Researcher: The target is FlgN, a flagellar export chaperone from Pseudoalteromonas, possibly just one domain of it. Its sequence is: MADQTALCLQKLSQQATQLESLLEVLDKELDTLASKSGDGLKDLARTKLTLVNAVQKLDKEIATFGDETLNSSEVASKIASIRKQLELCQHKNEVNAQAARQAQLSVQQMKEILIGTPTSVTYDQGGSVRTSDSGLVRNIKA
The binder is a 77-residue minibinder, and the starting design is: NDDEGLSPSQKVQKRKIEALEAEIRFYKKIEANLLGIGIAIVKKLLRLAGGKDKDLKEELESLEKQKEELEEDIANM

Predicted complex (target, then binder):
């Protein structure tokens, strides 16, 4: 007969290891975002997904233990530690999401410039460009 | 096709934009999964507390709101 508390603690220890690796990936991700190179963001995203999926799988496995096991002193203490690790991951991810959101806004702005080049319908229809800028600048702002 | 009107420099910029959008989208989906895990843990703790932990209730509401907002952001990309 398996010791349910010991089995649950093993799963929680595995989850804590995955969360620590995730914290490292989140730190690397912020450094990459700050460097503005863009190189390696896709590999970091894949590694982050793998770690997040592993944490989620372990969470689902931990959820199958009975309430007496989950309420035991040792398991409850370890869950509190896991929650603190996850809160730190969530905080670091919020910082990285803000940096990525700033990049998203920059990309959207670039798309508007690219789409709004003089091949737009307005110039074809008017035939006269009175005043777009460099010559367009004055027009476009209207 | 859209590339025909672009200079070599503009084609490079277009590919960078597309690559960045793809990375941002994947990043946001990963972030949504993190929020989902946090929600699952807090729901479990709240159930074990008989639904009566005010701090856990507030945290659950905050996480669910953050996840909902993020999913709306992803849907609008």
């Amino acid at each position: 007969m398996a010791d349910q508390t010991a089995l649950c603690l093993q799963k929680l220890s595995q989850q804590a290891t995955q969360l620590e690796s995730l914290l490292e990936v989140l730190d690397k991700e912020l450094d990459t975002l700050a460097s503005k190179s863009g190189d390696g963001l896709k590999d970091l995203a894949r590694t982050k997904l793998t770690l997040v999926n592993a944490v989620q799988k372990l969470d689902k496995e931990i959820a199958t233990f009975g309430d007496e096991t989950l309420n035991s002193s040792e398991v409850a203490s370890k869950i509190a530690s896991i929650r603190k690790q996850l809160e730190l991951c969530q905080h670091k991810n919020e910082v990285n999401a803000q940096a990525a959101r700033q990049a998203q806004l920059s990309v959207q702005q670039m798309k508007e410039i690219l789409i709004g080049t003089p091949t737009s319908v307005t110039y074809d229809q008017g035939g006269s460009v009175r005043t777009s800028d460099s010559g367009l600048v004055r027009n476009i702002k209207a | 096709n859209d590339d025909e009107g672009l200079s070599p420099s503009q084609k490079v910029q277009k590919r960078k934009i597309e690559a960045l959008e793809a990375e941002i989208r994947f990043y946001k989906k990963i972030e949504a999964n993190l929020l989902g895990i946090g929600i699952a843990i807090v729901k479990k703790l709240l159930r074990l507390a008989g639904g009566k932990d005010k701090d856990l209730k507030e945290e659950l509401e905050s996480l669910e709101k953050q996840k909902e907002e993020l999913e709306e952001d992803i849907a609008n990309m």
What does the site look like?

Modeller: It is nearly all helix, with target residues from Q15 to L114 taking part, plus K36 and G38 in loops. Greasy residues such as V52, I79, L86 and V107 sit among charged ones: K48, R83 and K111 are positive, E29, D59 and E94 negative. The binder's first helix makes most of the contacts. Everything here, structures and outcomes alike, is computed; no experiment has checked any of it.

Researcher: Start with L45F, in the binder's first helix. L45 rests against target I79. Could L45F give the binder a tighter hold on the target?

Modeller: No, a looser hold is predicted, so the starting design stays the current lead. F45 touches I79 and also I82, while the binder shifts its pose. The larger ring gains contact, so the local contacts don't explain the loss.

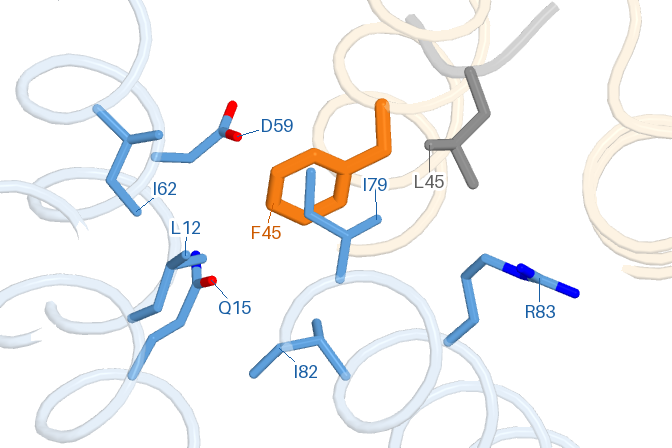
L45F in close-up, with the old side chain gray, the new one orange and target residues including I79, I82 and R83 blue. Only one of the repeated predictions is pictured each time, with dashes for its possible hydrogen bonds; the description keeps to bonds found in a majority of the models.

Researcher: Next is L48K, further along that helix. L48 lies against target D67 and L70. Had the designers chosen L48K, would the binder have held onto the target more firmly?

Modeller: No, less firmly, by the prediction, and the current lead is unchanged. K48 meets N71 instead, and binder E59 loses its salt bridge with target R83. Swapping a greasy side chain for a charged one probably costs the contact with L70.

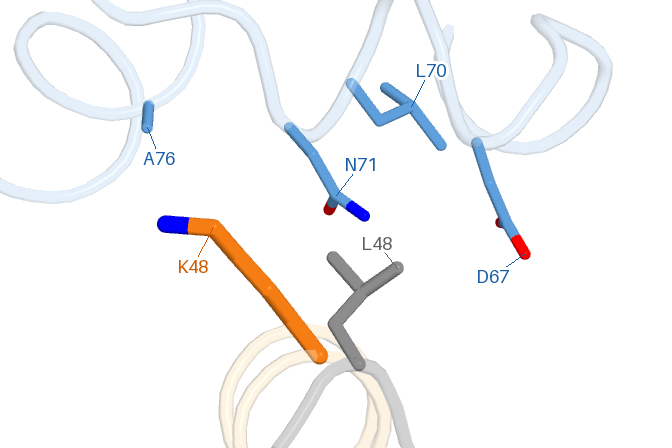
L48K in close-up, with target residues D67, L70, N71 and A76.

Researcher: S62A is in the second helix, where S62 has no steady contact with the target. What is the expected affinity change for the S62A variant?

Modeller: An increase, so S62A is carried forward into the current lead. A62 doesn't touch the target either; the one new contact is binder L48 against N71. The contacts give little explanation. Alanine favors helices more than serine does, which may help the binder's own fold.

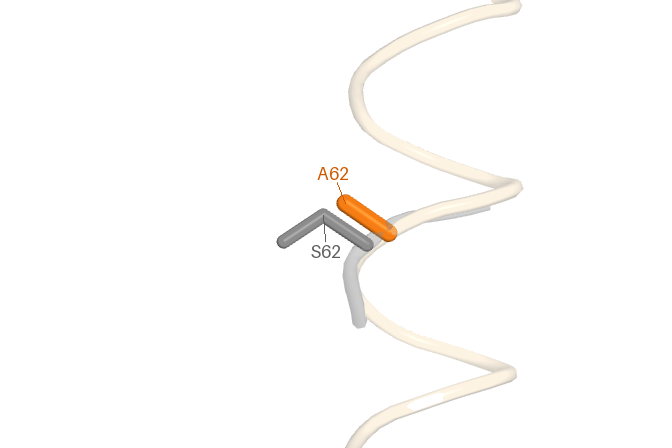
S62A in close-up, with the old binder laid onto the new pose and no target residue near enough to be drawn.

Researcher: Now a triple candidate: Q10E, E31S and N33K. Q10 has no steady contact, E31 sits beside target E94, a like charge, and N33 only grazes L49 and V52. Does this variant weaken or strengthen the association of the binder with the target?

Modeller: It is predicted to strengthen it, and all three mutations join the current lead. S31 hydrogen-bonds to N93, K33 reaches L49 and V52 and hydrogen-bonds to N53, and E10 just grazes I115. Losing the like charge near E94 may help, but no variant separates the three.

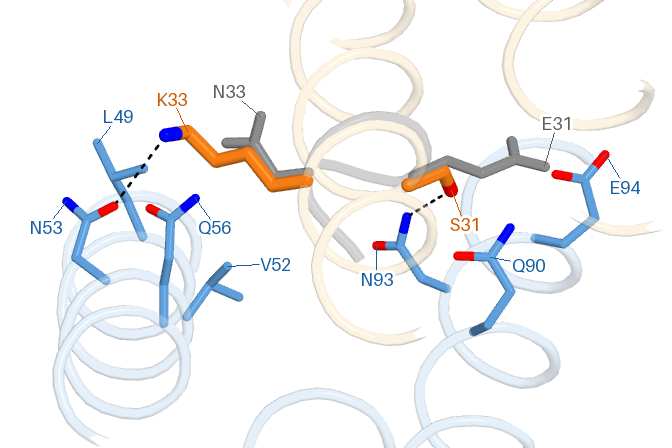
N33K and E31S in close-up, with target residues including L49, V52, N53, N93 and E94.

Researcher: Y27 hydrogen-bonds to target E29, touches N96, A97 and A100, and bonds to N93 through its backbone. Could Y27Q give the binder a tighter hold on the target?

Modeller: No, the hold is predicted to stay similar, and the current lead stands. Q27 keeps the bonds to E29 and N93 and adds one to the backbone of A97, but no longer touches A100. Glutamine is polar too, which may be why it can stand in for tyrosine.

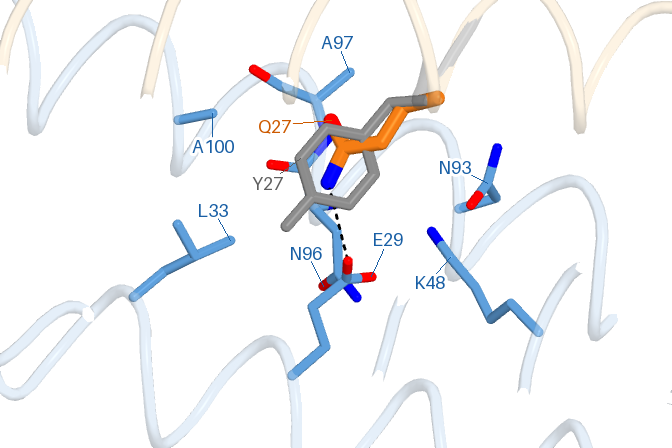
Y27Q in close-up, with target residues including E29, N93, N96, A97 and A100.

Researcher: Another triple: I17E, I30V and S31Q. I17 touches V107, Q108 and K111; I30 touches K48, L49, V52 and N93; S31 bonds to N93. Had the designers chosen these, would the binder have held onto the target more firmly?

Modeller: No, about as firmly as before, by the prediction, so none is kept. E17 forms a salt bridge with K111, V30 keeps only L49, and Q31 bonds to N93 and the backbone of Q90. Y27 loses its bond to E29. The new polar contacts may offset the lost ones.

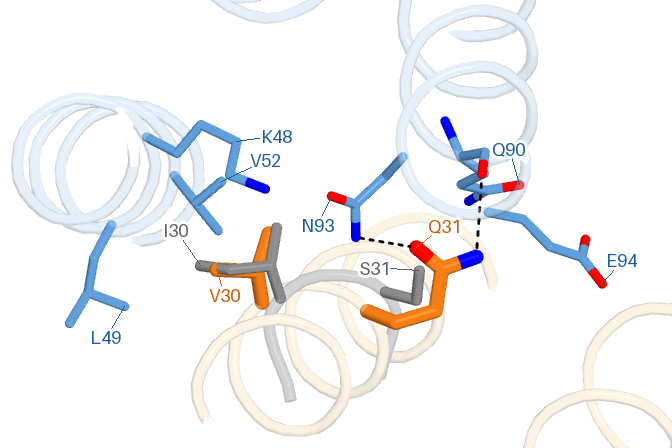
I30V and S31Q in close-up, with target residues including K48, L49, V52, Q90 and N93.

Researcher: What about I30E, L45A and E59D together? I30 has the same four neighbors, L45 touches I79 and R83, and E59 pairs with R83. What is the expected affinity change for this variant?

Modeller: A large decrease, and the current lead stays. E30 keeps only L49, A45 just grazes R83, and D59 of the binder loses the salt bridge and sits near target E87, a like charge. Lost greasy contact is a likely factor, though the shares can't be divided.

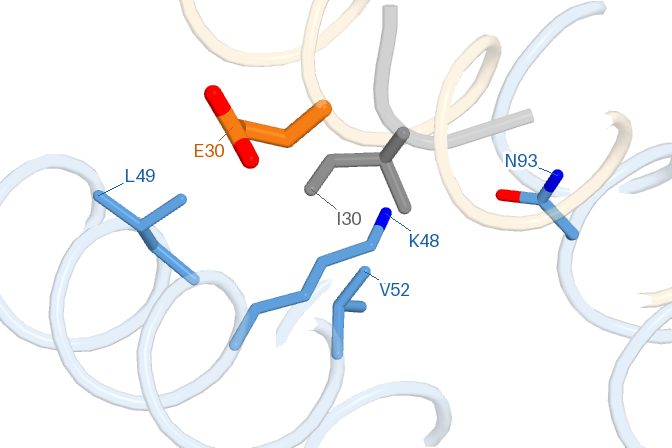
I30E in close-up, with target residues K48, L49, V52 and N93.

Researcher: K28 lies near target R101, a like charge. Does the K28M variant weaken or strengthen the association of the binder with the target?

Modeller: It is predicted to weaken it, so K28 remains. M28 has no steady target contact, and elsewhere the binder loses Y27's bond to E29, K33's contact with L49 and L35's with Q90. Removing the like charge brings no predicted gain, and the contacts at this position don't say why.

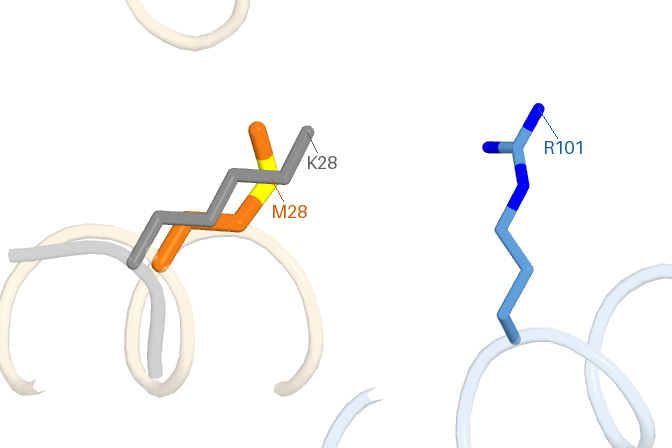
K28M in close-up, with target residue R101.

Researcher: Next, Y27L, K33V and I41H. Y27 has its bond to E29, K33 touches L49 and V52 and bonds to N53, and I41 touches R83. Could this trio give the binder a tighter hold on the target?

Modeller: No, a much looser hold is predicted, and the current lead is unchanged. L27 keeps N93, N96 and A97 but loses E29, V33 keeps only V52, and H41 bonds to D59 and touches I79, I82 and R83. Leucine and valine can't replace the lost side-chain hydrogen bonds, a plausible part of the cost.

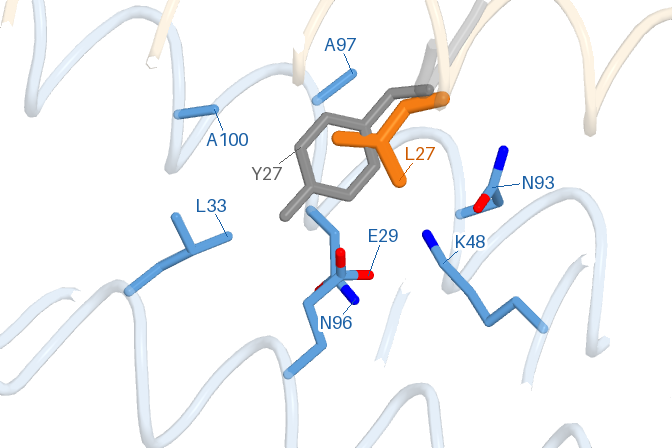
Y27L in close-up, with target residues including E29, N93, N96, A97 and A100.

Researcher: L35 touches Q90. Had the designers chosen L35K, would the binder have held onto the target more firmly?

Modeller: No, about as firmly as before, by the prediction, and L35 stays in the lead. K35 gives up Q90 for a salt bridge with E94. The charge pairing may simply balance the lost contact.

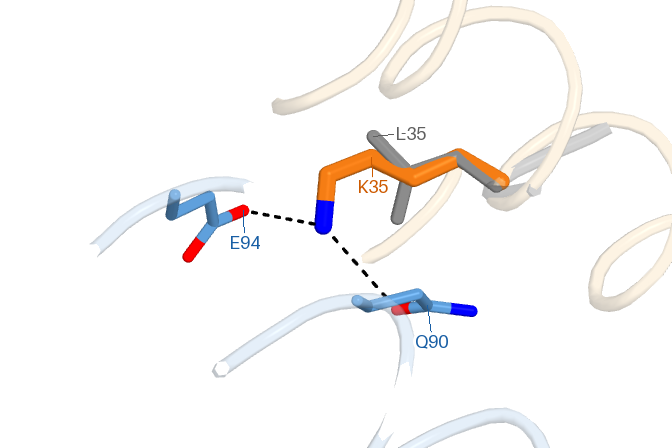
L35K in close-up, with target residues Q90 and E94.

Researcher: L20 touches A103, Q104 and V107. What is the expected affinity change for the L20I variant?

Modeller: None to speak of, so L20 stays. I20 touches only A103, the pose shifts, and I17 loses K111. The two side chains are alike in size and greasiness, which may be why little changes.

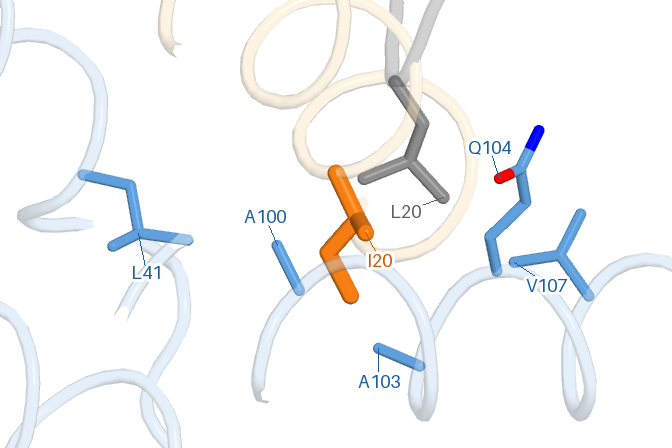
L20I in close-up, with target residues including A103, Q104 and V107.

Researcher: I37 lies against V55, Q56, D59 and L86. Does the I37E variant weaken or strengthen the association of the binder with the target?

Modeller: It is predicted to weaken it greatly, and I37 is kept. E37 still touches Q56 and L86, but loses V55 and puts a negative charge near D59. A like charge in a partly greasy spot is the probable reason.

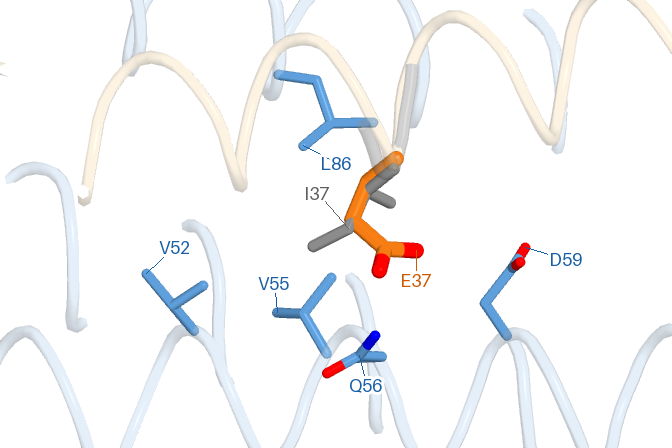
I37E in close-up, with target residues V52, V55, Q56, D59 and L86.

Researcher: Then S31Q, L34I and V42I. S31 bonds to N93, L34 touches V52 and C89, and V42 grazes R83. Could they give the binder a tighter hold on the target?

Modeller: No, the hold is predicted to stay similar, and the current lead stands. Q31 bonds to N93 and the backbone of Q90, I34 swaps V52 for Q90, and I42 still only grazes R83. These are mild changes in size and polarity, which fits a flat result.

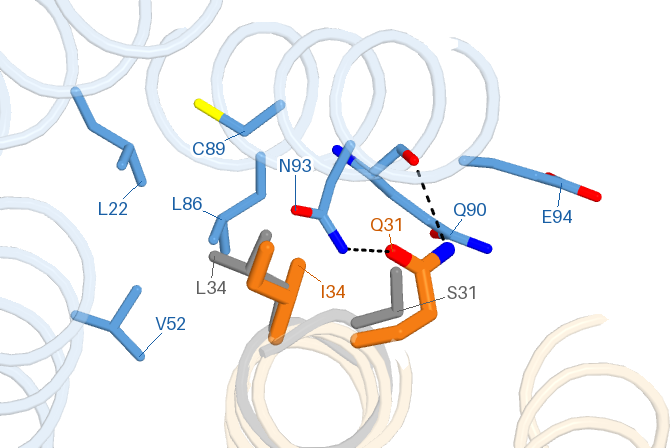
L34I and S31Q in close-up, with target residues including V52, C89, Q90 and N93.

Researcher: Now L20K, L45F and E59M. L20 touches A103, Q104 and V107, L45 touches I79 and R83, and E59 pairs with R83. Had the designers chosen these, would the binder have held onto the target more firmly?

Modeller: Yes, more firmly, by the prediction, and all three enter the current lead. K20 keeps V107, F45 spans I79, I82 and R83, and M59 meets L86 and E87. The pose shifts, and K14 now touches L114. Added greasy contact from F45 and M59 may contribute, but L45F alone was predicted to do worse on the starting design, so the credit stays shared.

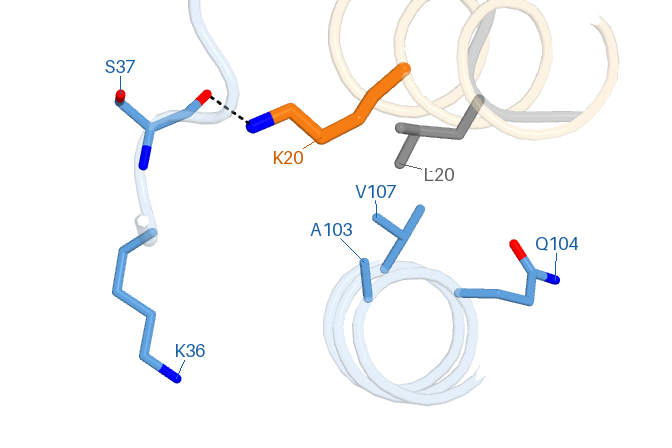
L20K in close-up, with target residues K36, S37, A103, Q104 and V107.

Researcher: In this new pose L35 only grazes Q90 and N93. What is the expected affinity change for the L35K variant here?

Modeller: None to speak of, and L35 stays. K35 again pairs with E94, and M59 now touches Q90. As before, the salt bridge seems to bring no net gain.

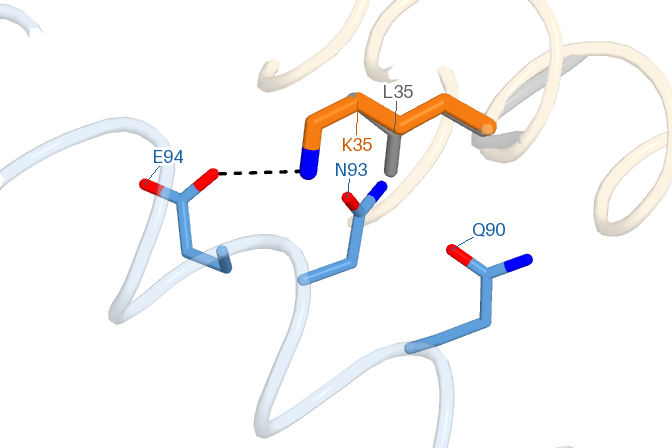
L35K on the newer lead in close-up, with target residues Q90, N93 and E94.

Researcher: Next, Y27H, K28I and G38V. Y27 now bonds to E29 and touches L33, L41 and A100, K28 touches A100, and G38 grazes L86 and Q90. Does this variant weaken or strengthen the association of the binder with the target?

Modeller: It is predicted to do neither, so none is adopted. H27 keeps E29, L33 and L41, I28 only grazes A100, and V38 settles against L86. S31 loses its bond to N93, and L34's backbone loses Q90. Histidine is also aromatic and polar, which may be why it serves at position 27.

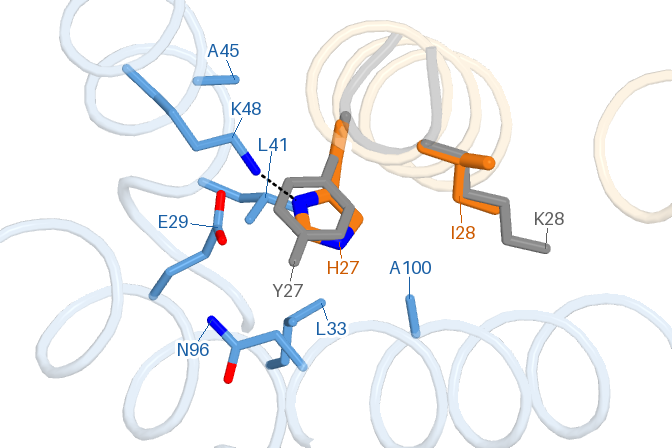
Y27H and K28I in close-up, with target residues including E29, L33, L41 and A100.

Researcher: One more at that position, from the same Y27 contacts. Could Y27R give the binder a tighter hold on the target?

Modeller: No, a much looser hold is predicted, and the current lead keeps Y27. R27 has no steady target contact, even with the opposite charge of E29 nearby. The pose shifts, and E10 and K14 lose L114. Arginine's longer, charged side chain probably suits this pocket poorly.

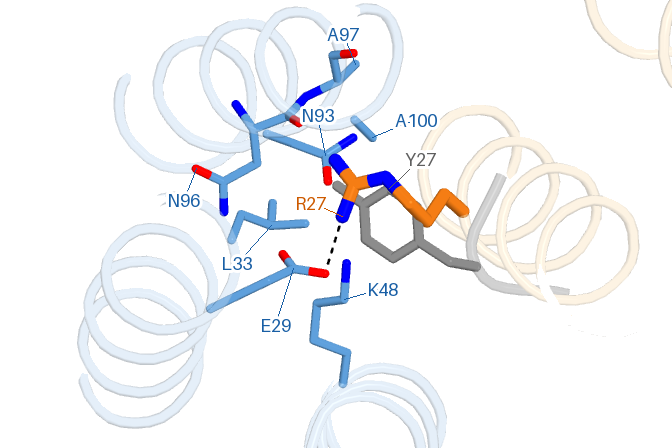
Y27R in close-up, with target residues including E29, L33, N93, N96 and A100.

Researcher: So which design is the best overall?

Modeller: The current lead, which carries Q10E, L20K, E31S, N33K, L45F, E59M and S62A. It is predicted to bind much more strongly than the starting design. Its sequence is: NDDEGLSPSEKVQKRKIEAKEAEIRFYKKISAKLLGIGIAIVKKFLRLAGGKDKDLKEMLEALEKQKEELEEDIANM

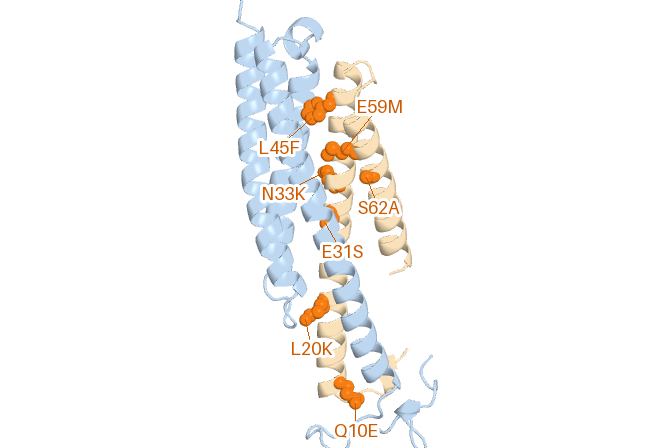
The whole final complex, target pale blue and binder pale orange, with side chains that differ from the start as orange spheres.

Researcher: What does this target want from a binder?

Modeller: The predictions favor a first helix with a greasy face. I37, against V52 and Q56, is the clearest case: a glutamate there is costly by itself. I30, near A45, K48 and L49, also looks best kept greasy; valine is tolerated, while glutamate appears only in a poor trio. L48, near L70, should stay greasy rather than become lysine.

Position 27 favors a side chain that can bond to E29 and still fit. Tyrosine and glutamine serve, and histidine does within a trio; arginine is strongly disfavored, and leucine is doubtful.

Charge should complement the target. Avoid acids near D59 or E94, though the E94 lesson comes from a combined change. K44 with D59, R47 with D67 and E21 with K111 are sensible pairs to keep, but they were never varied. A new salt bridge isn't automatically a gain, as L35K shows twice.

Phenylalanine at 45 and methionine at 59 suit the area around I79, I82 and L86 in the final pose, alongside K20. Phenylalanine alone did not suit the starting design, so these are best treated as a set. Finally, S62A is a reminder that a residue without target contacts can still matter in the predictions.